Side-chain replacements in a nanobody directed at an HMA domain

The target was an HMA domain-containing protein from Mesangiospermae.

Target sequence: MKQKVVLKVAMNCEKCRSEALQVAAGQAGVDSVALDGKEKEKVVVIGDFDAVKLTNNLRKKVGATEILTLGKHN

Starting nanobody sequence: EVQLVESGGGLVQPGGSLRLSCAASGFSFSDFNYIGWVRRAPGKGEELVARILPILGDTSYADSVKGRFTISADISKNTAYLQMNSLRVEDTAVYYCAKIAVPTEDNPEPEVYWGQGTLVTVSS

Predicted complex (target, then binder):
């Protein structure tokens, strides 16, 4: 079952936002990744992936990360 | 059925400590749900004093209790705790354990489930 997760990530630069997209896209089971929000502070991830692992990877490689929403995607 | 059972309340002098427990059933702490402690003092509204997302370990605190209260969770026991130190008379309240759902796009307002509460009285 596919899920859609919206995360708020501390990203202060274009390089940081690019890294967030790369980290999320590289996660096993991810179908799509996009930025969202007025300041491009959100990462939208769709797929069949481990949300805990993704959150921890973003925290390690990019910055402070929290889940804003999490739900099924069909 | 979601159930939350609080314990550990009682009478304590100012400067004292208490540890509250919240045993949960009907859902797992490995799910994406917040567990919070909400207090209601006589004649006052509700205040969320502490919150944890057990699966990730994220915590947050109200300014009124920062540095004095610590929330924690034991996923294997499906139990959350509130360590309350340096208690003050204004901490007197009924303390409720709450399950707070993570929002979805279709339902952005979190559903909240409450326990029955445990009374904490701080008095000399």
């Amino acid at each position: 079952m596919k899920q859609k997760v919206v995360l708020k990530v501390a990203m202060n630069c274009e390089k940081c936002r690019s890294e967030a997209l790369q980290v999320a896209a590289g996660q096993a089971g991810v179908d799509s990744v996009a930025l969202d929000g007025k300041e491009k502070e959100k990462v939208v991830v769709i797929g069949d992936f481990d949300a805990v692992k993704l959150t921890n990877n973003l925290r390690k490689k990019v910055g402070a990360t929290e889940i804003l929403t999490l739900g099924k995607h069909n | 059925e979601v159930q939350l059972v609080e314990s550990g309340g009682g009478l304590v002098q100012p400067g004292g400590s208490l540890r509250l427990s919240c045993a949960a059933s009907g859902f797992s702490f490995s799910d994406f749900n917040y567990i919070g402690w909400v207090r209601r003092a006589p004649g006052k509204g509700e205040e969320l004093v502490a919150r944890i997302l057990p699966i990730l370990g994220d915590t947050s605190y109200a300014d009124s209790v920062k540095g004095r209260f610590t929330i924690s969770a034991d996923i294997s026991k499906n139990t959350a705790y509130l360590q309350m130190n340096s208690l003050r008379v204004e901490d007197t309240a009924v303390y409720y354990c709450a399950k707070i759902a993570v929002p979805t796009e279709d339902n952005p307002e979190p559903e909240v489930y409450w326990g029955q509460g445990t009374l904490v009285t701080v008095s000399s």

All structures were predicted, and every effect came from comparing computed interfaces rather than from measurement.

(1) With p.Ile55Val/p.Pro103Ser, in the binder's CDR2 and CDR3 loops, predicted affinity decreased. Neither this mutant nor the starting design could be placed reliably on the target, so contacts offered no explanation. The starting design remained the incumbent.

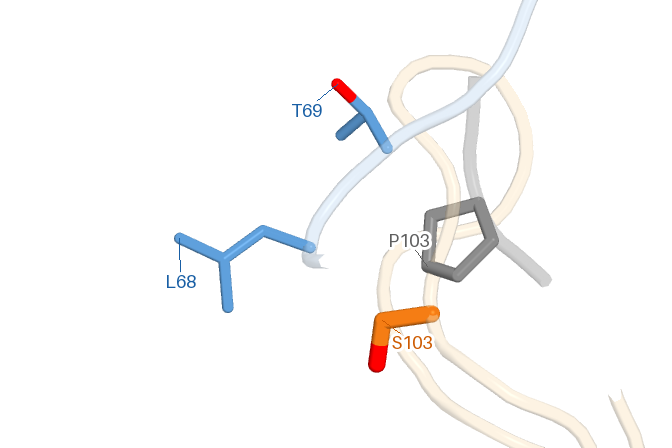
Binder p.Pro103Ser is shown with the old side chain gray, the new one orange, and target Leu68 and Thr69 blue. In every panel, a dashed line is a polar contact in that particular model; the text goes by what most predictions agree on, which may be fewer bonds.

(2) The mutant p.Asp58Gln/p.Val102Leu was expected to be a stronger binder and became the incumbent. A defined pose emerged, with binder Gln58, in CDR2, lying against target Glu66 and hydrogen-bonding to the target's Ile67 backbone. Binder Leu102, in CDR3, grazed target Ile67 and Leu70. A neutral amide can donate a hydrogen bond and plausibly suited the acidic neighbour better than aspartate, although neither replacement was tested alone.

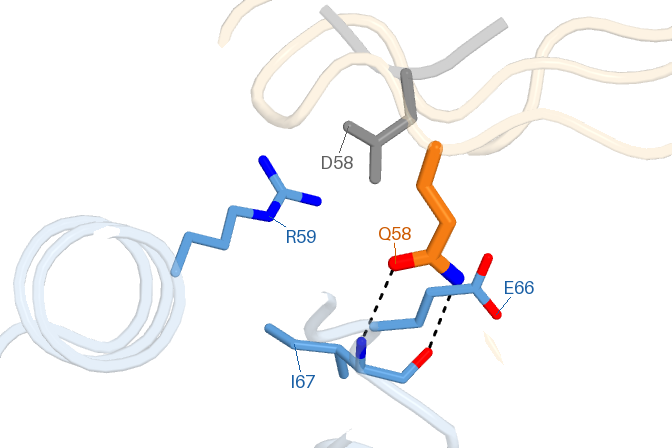
Binder p.Asp58Gln is shown with target Arg59, Glu66 and Ile67.

(3) The modelled interaction became much weaker with p.Tyr34His/p.Leu56Asp. Binder Leu56, in CDR2, had rested on target Val52, Thr55 and Ile67, its backbone hydrogen-bonded to Arg59, while binder Tyr34, in CDR1, had only brushed target Ile67. No dependable pose remained, perhaps because burying a carboxylate against a largely nonpolar patch is costly.

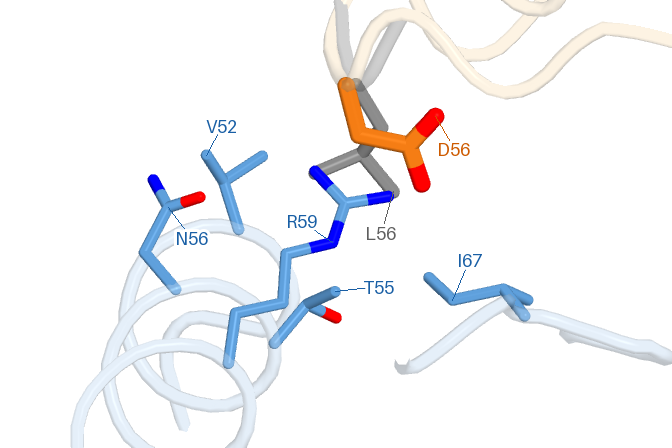
Binder p.Leu56Asp is overlaid on the earlier pose, beside target Val52, Thr55, Arg59 and Ile67.

(4) Predicted affinity fell sharply with p.Leu102Tyr/p.Glu105Asp, both in CDR3. Binder Glu105 had formed a salt bridge with target Lys4, and binder Leu102 had skimmed target Ile67 and Leu70. The mutant's placement was uncertain, so a bulkier ring, a shorter acid or both could have been responsible.

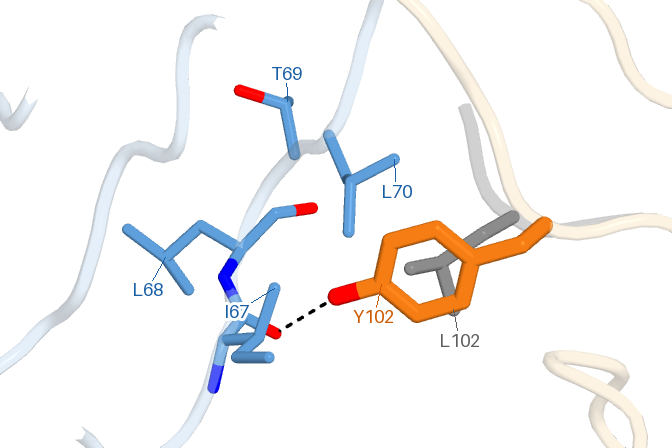
Binder p.Leu102Tyr appears with target Ile67 through Leu70.

(5) By the model, p.Gln58Asp/p.Glu111Pro was less likely to bind. Binder residue 58 exchanged its contacts with target Glu66 and Ile67 for a salt bridge with Arg59, which lost its hydrogen bond to the binder's Leu56 backbone. Binder position 111, in CDR3, made no lasting contact in either form. The new ion pair apparently did not repay the lost hydrogen bonds.

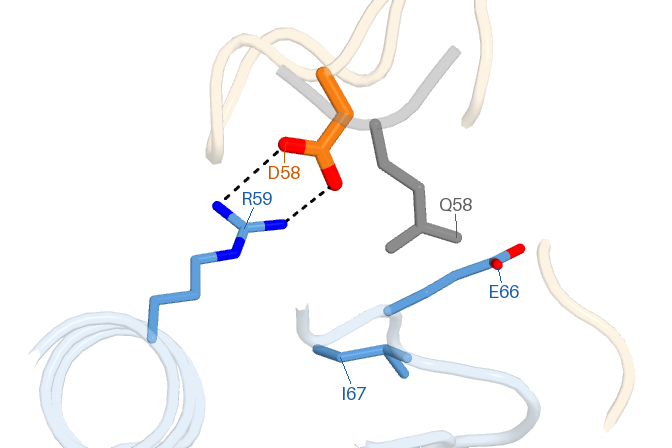
Binder p.Gln58Asp appears with target Arg59, Glu66 and Ile67.

(6) The replacements p.Leu56Val/p.Gly57Ala strengthened the modelled interaction and were carried forward. Binder Val56 kept leucine's contacts with target Val52, Thr55, Arg59 and Ile67, and binder Gln58 gained packing against target Ile67. Like the glycine before it, binder Ala57 had no steady partner. A compact, branched valine beside the less flexible alanine may have settled CDR2 against the target.

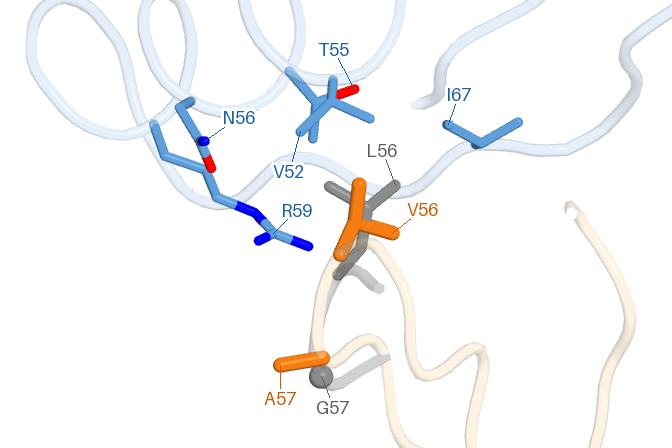
Binder p.Leu56Val/p.Gly57Ala is shown with target Val52, Thr55, Arg59 and Ile67.

(7) A large decrease in predicted affinity followed p.Gln58Leu/p.Glu105Ser. The nanobody adopted a different pose, with its Leu58 against target Ala25 and Val30 through Val33, and its Ser105 hydrogen-bonded to target Asp36. Leucine cannot supply glutamine's hydrogen bond to target Ile67, nor serine the salt bridge to target Lys4, so the original pose had probably lost two anchors.

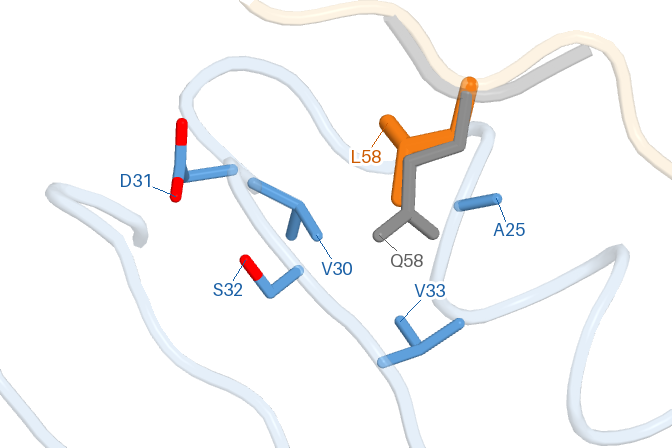
Binder p.Gln58Leu appears with target Ala25 and Val30 through Val33, the old binder superimposed on the new pose.

(8) The mutant p.Val56Leu/p.Gln58Asp was expected to be a much weaker binder. Its Leu56 still covered target Val52, Thr55 and Ile67, but lacked the backbone hydrogen bond to Arg59. Binder Asp58 again paired with that arginine instead of the target strand, suggesting that the acid drew the arginine away from the loop backbone.

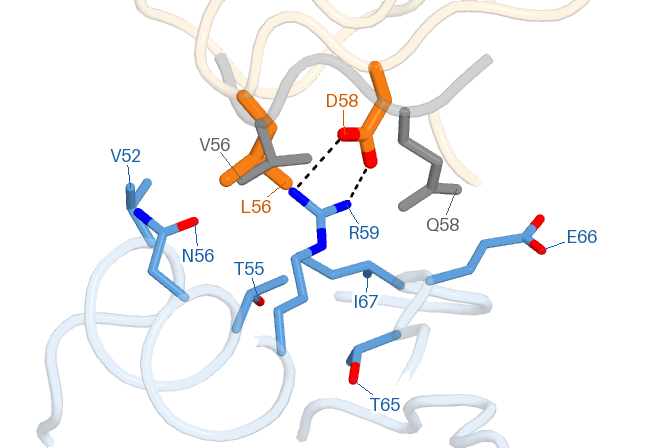
Binder p.Val56Leu/p.Gln58Asp is drawn with target Val52, Thr55, Arg59, Glu66 and Ile67.

(9) With p.Phe32Tyr/p.Val56Leu, the modelled interaction weakened. Binder Phe32, in CDR1, had nestled against target Val52, Ile67 and Leu70, whereas tyrosine missed Ile67. Binder Leu56 preserved valine's contacts, but binder Gln58 also lost its packing on target Ile67. Either the added hydroxyl or the longer aliphatic side chain may have loosened the fit around that isoleucine.

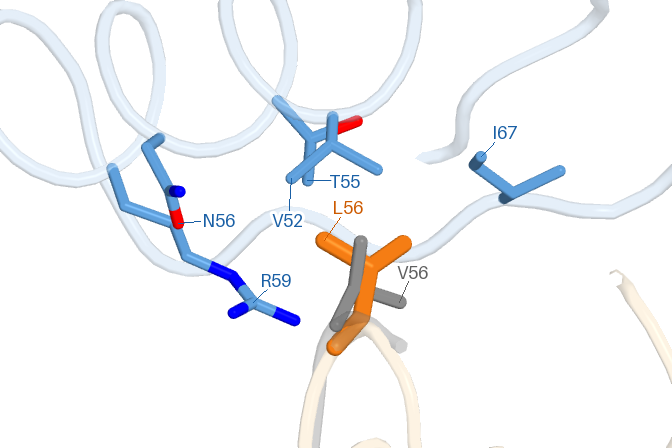
Binder p.Val56Leu is shown with target Val52, Thr55, Arg59 and Ile67.

(10) Binding became far less likely, by the model, with p.Pro103Trp/p.Thr104Val. Binder Pro103 had lain on target Thr69 and shared a main-chain hydrogen bond with Leu70, while binder Thr104 had lightly touched target Thr69 through Gly71. The mutant had no reliable pose. Proline's rigid ring may have shaped CDR3 for backbone pairing, though the loss of threonine's hydroxyl could also have mattered.

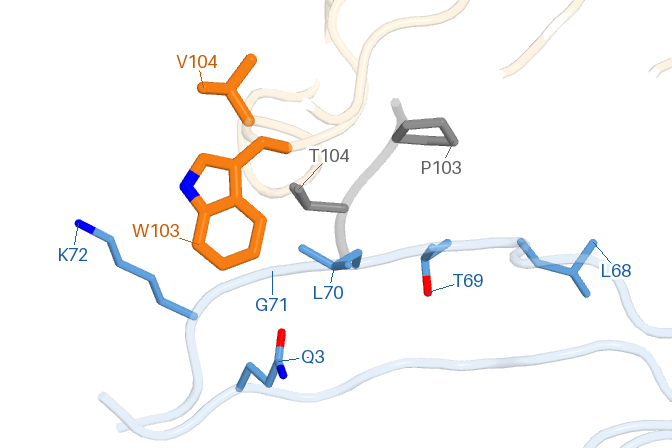
Binder p.Pro103Trp/p.Thr104Val is overlaid on the earlier pose, beside target Gln3 and Leu68 through Lys72.

(11) Predicted affinity decreased with p.Val56Leu/p.Glu105Leu. Binder Leu56 retained valine's contacts, and binder Leu105 still leaned on target Lys4 but could form no salt bridge. Packing between binder Pro103 and target Thr69 also lapsed. Nonpolar contact with the lysine seemed a poor substitute for charge pairing, although the CDR2 replacement may have contributed.

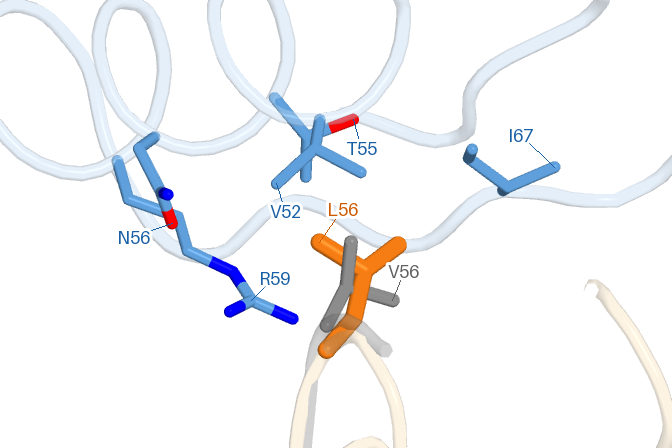
Binder p.Val56Leu appears beside target Val52, Thr55, Arg59 and Ile67.

(12) The CDR3 pair p.Ile100Glu/p.Val112Thr increased predicted affinity, giving a new incumbent. Neither position engaged the target consistently, before or after. Binder Leu102 gained packing on target Ile67, while binder Gln58 and Pro103 lost theirs on target Ile67 and Thr69, respectively. These mixed shifts hinted at an adjusted loop but did not explain the gain.

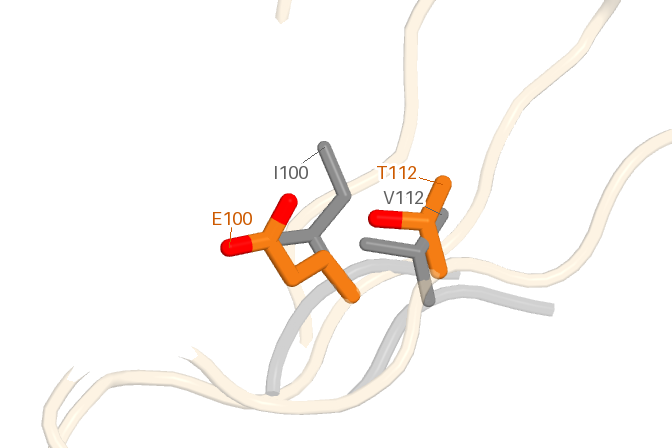
Binder p.Ile100Glu/p.Val112Thr is shown with no target residue near enough to draw.

(13) The modelled interaction grew stronger with p.Asn33Asp/p.Asn107Glu, in CDR1 and CDR3, and both replacements were retained. Each added negative charge at a binder position lacking any persistent target contact in either form. Longer-range electrostatics may have played a part, but the contacts left the result unexplained.

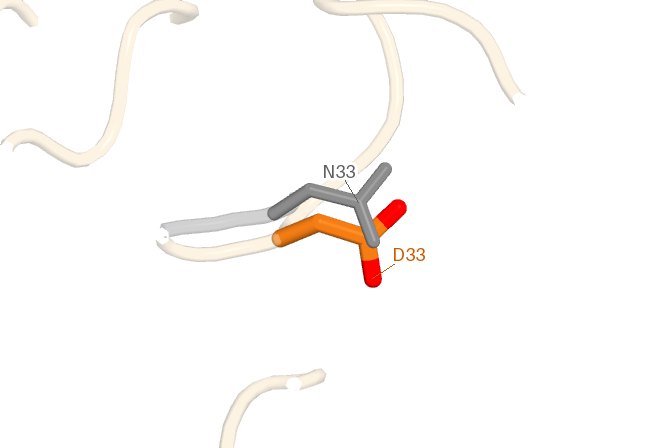
Binder p.Asn33Asp is shown with no target residue within drawing distance.

(14) A much weaker binder was expected from p.Gln58Arg/p.Thr104Ile. In the current incumbent, binder Gln58 packed against both target Glu66 and Ile67 and bonded to the latter's backbone, while binder Thr104 sat on target Gly71. The mutant could not be positioned with confidence. Arginine may have been too long or repelled by target Arg59, and isoleucine's share was unresolved.

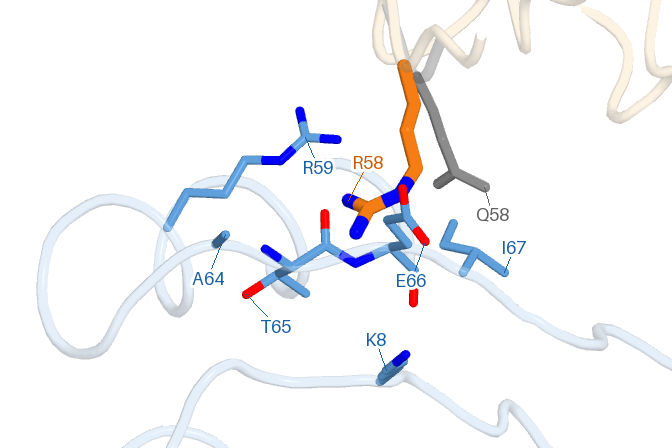
Binder p.Gln58Arg is overlaid on the earlier pose, near target Arg59, Glu66 and Ile67.

(15) With p.Gln58Asp/p.Glu105Asp, predicted affinity dropped steeply. Binder Asp58 lacked the hydrogen bond to target Ile67 and pressed against the similarly charged Glu66. Binder Asp105 maintained the salt bridge to target Lys4, and binder Arg51 gained one with target Glu66. The contacts therefore pointed toward binder position 58, without excluding a cost from the shorter acid at 105.

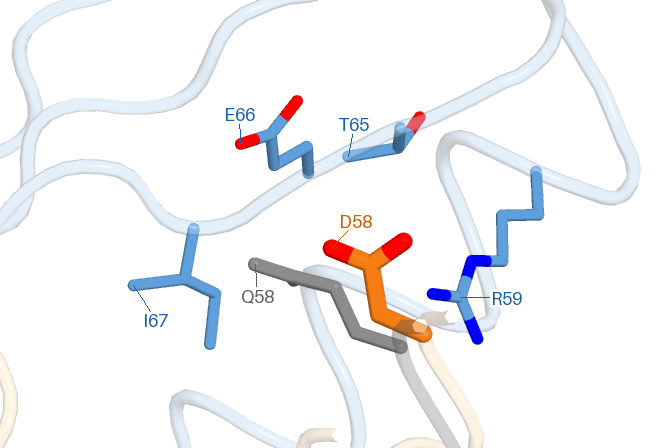
Binder p.Gln58Asp is drawn with target Arg59, Thr65, Glu66 and Ile67.

(16) By the model, the CDR2 mutant p.Leu53Met/p.Val56Tyr was far less likely to bind. Binder Leu53 had made only glancing contact with target Ile67, whereas binder Val56 had fitted against both the target's helix and its strand. No trustworthy pose survived, possibly because tyrosine was too large for that seat.

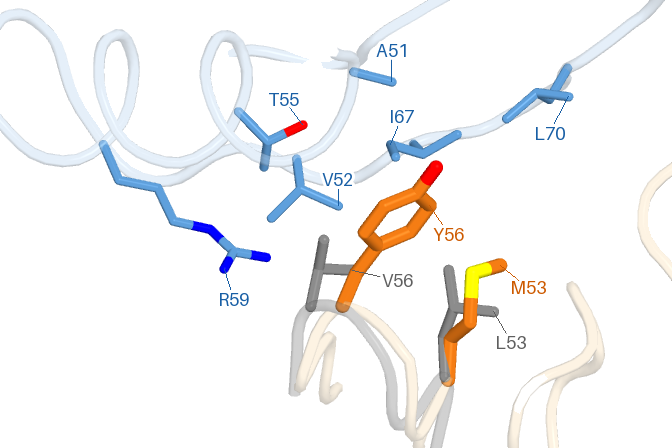
Binder p.Leu53Met/p.Val56Tyr appears with target Val52, Thr55, Arg59, Ile67 and Leu70.

(17) The replacements p.Phe32Val/p.Glu105Ile greatly weakened the modelled interaction, and the pose became uncertain. Valine probably could not span target Val52, Ile67 and Leu70 as the binder's phenyl ring had, and isoleucine offered no charge for target Lys4. The two effects could not be separated.

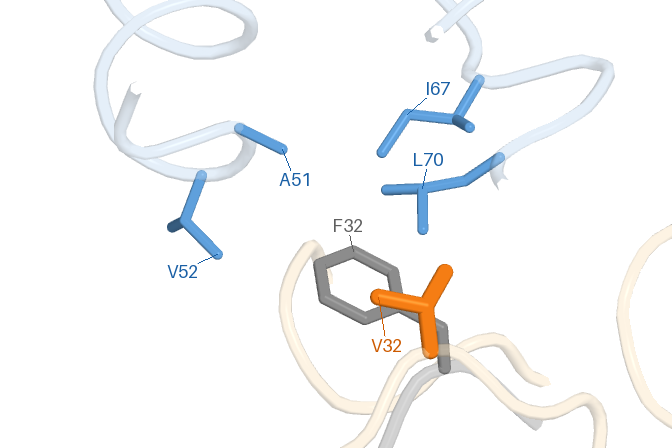
Binder p.Phe32Val is shown with target Ala51, Val52, Ile67 and Leu70.

(18) Predicted affinity decreased greatly with p.Val56Phe/p.Gln58Asp. Binder Phe56 still reached target Val52, Thr55 and Ile67, but its backbone no longer bonded to Arg59, which instead formed a salt bridge with binder Asp58. As in mutant 8, continued nonpolar packing apparently could not offset the loss of both CDR2 hydrogen bonds.

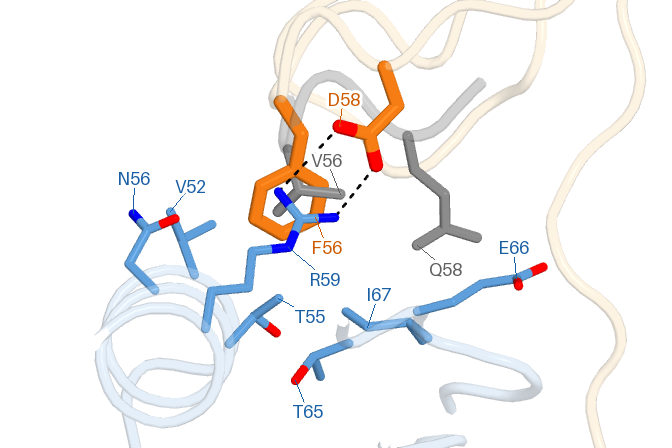
Binder p.Val56Phe/p.Gln58Asp appears with target Val52, Thr55, Arg59, Glu66 and Ile67.

The best design overall was mutant 13, which carried p.Asn33Asp/p.Leu56Val/p.Gly57Ala/p.Asp58Gln/p.Ile100Glu/p.Val102Leu/p.Asn107Glu/p.Val112Thr, numbered sequentially along the chain rather than by an antibody scheme. It was expected to be a far stronger binder than the starting design, and its interface was predicted with moderate confidence.

Final nanobody sequence: EVQLVESGGGLVQPGGSLRLSCAASGFSFSDFDYIGWVRRAPGKGEELVARILPIVAQTSYADSVKGRFTISADISKNTAYLQMNSLRVEDTAVYYCAKEALPTEDEPEPETYWGQGTLVTVSS

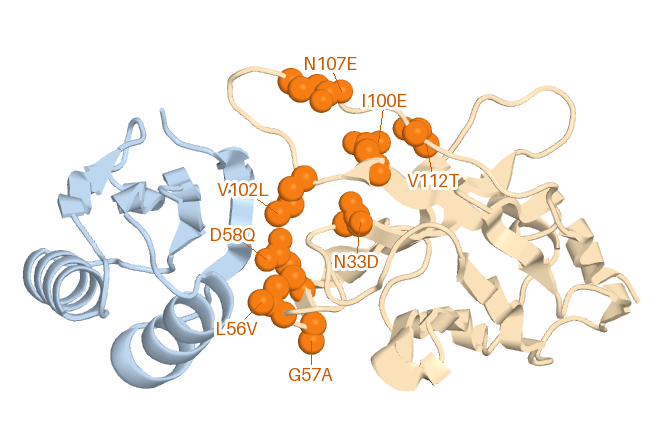
The final complex is shown with the target pale blue, the binder pale orange and side chains differing from the start as orange spheres.

Because replacements came in pairs, preferences at single positions remained inferences. The predictions favored nonpolar cover for the target's Val52, Thr55, Ile67, Leu68 and Leu70, supplied by the binder's aromatic Phe32, compact Val56 and aliphatic Leu102. They also favored hydrogen bonds from the binder's Gln58 amide to the target's Ile67 backbone, from its Val56 backbone to target Arg59, and between its Pro103 backbone and that of target Leu70. Binder Thr104 rested on target Gly71, and an acid at binder position 105, preferably glutamate, paired with target Lys4. Away from direct contact, binder Ala57, Thr112 and acids at 33, 100 and 107 accompanied predicted gains. The model disfavored binders carrying charge or leucine at 58, an acid or aromatic ring at 56, tyrosine or valine at 32, bulky rings at 102 or 103, or an uncharged residue at 105.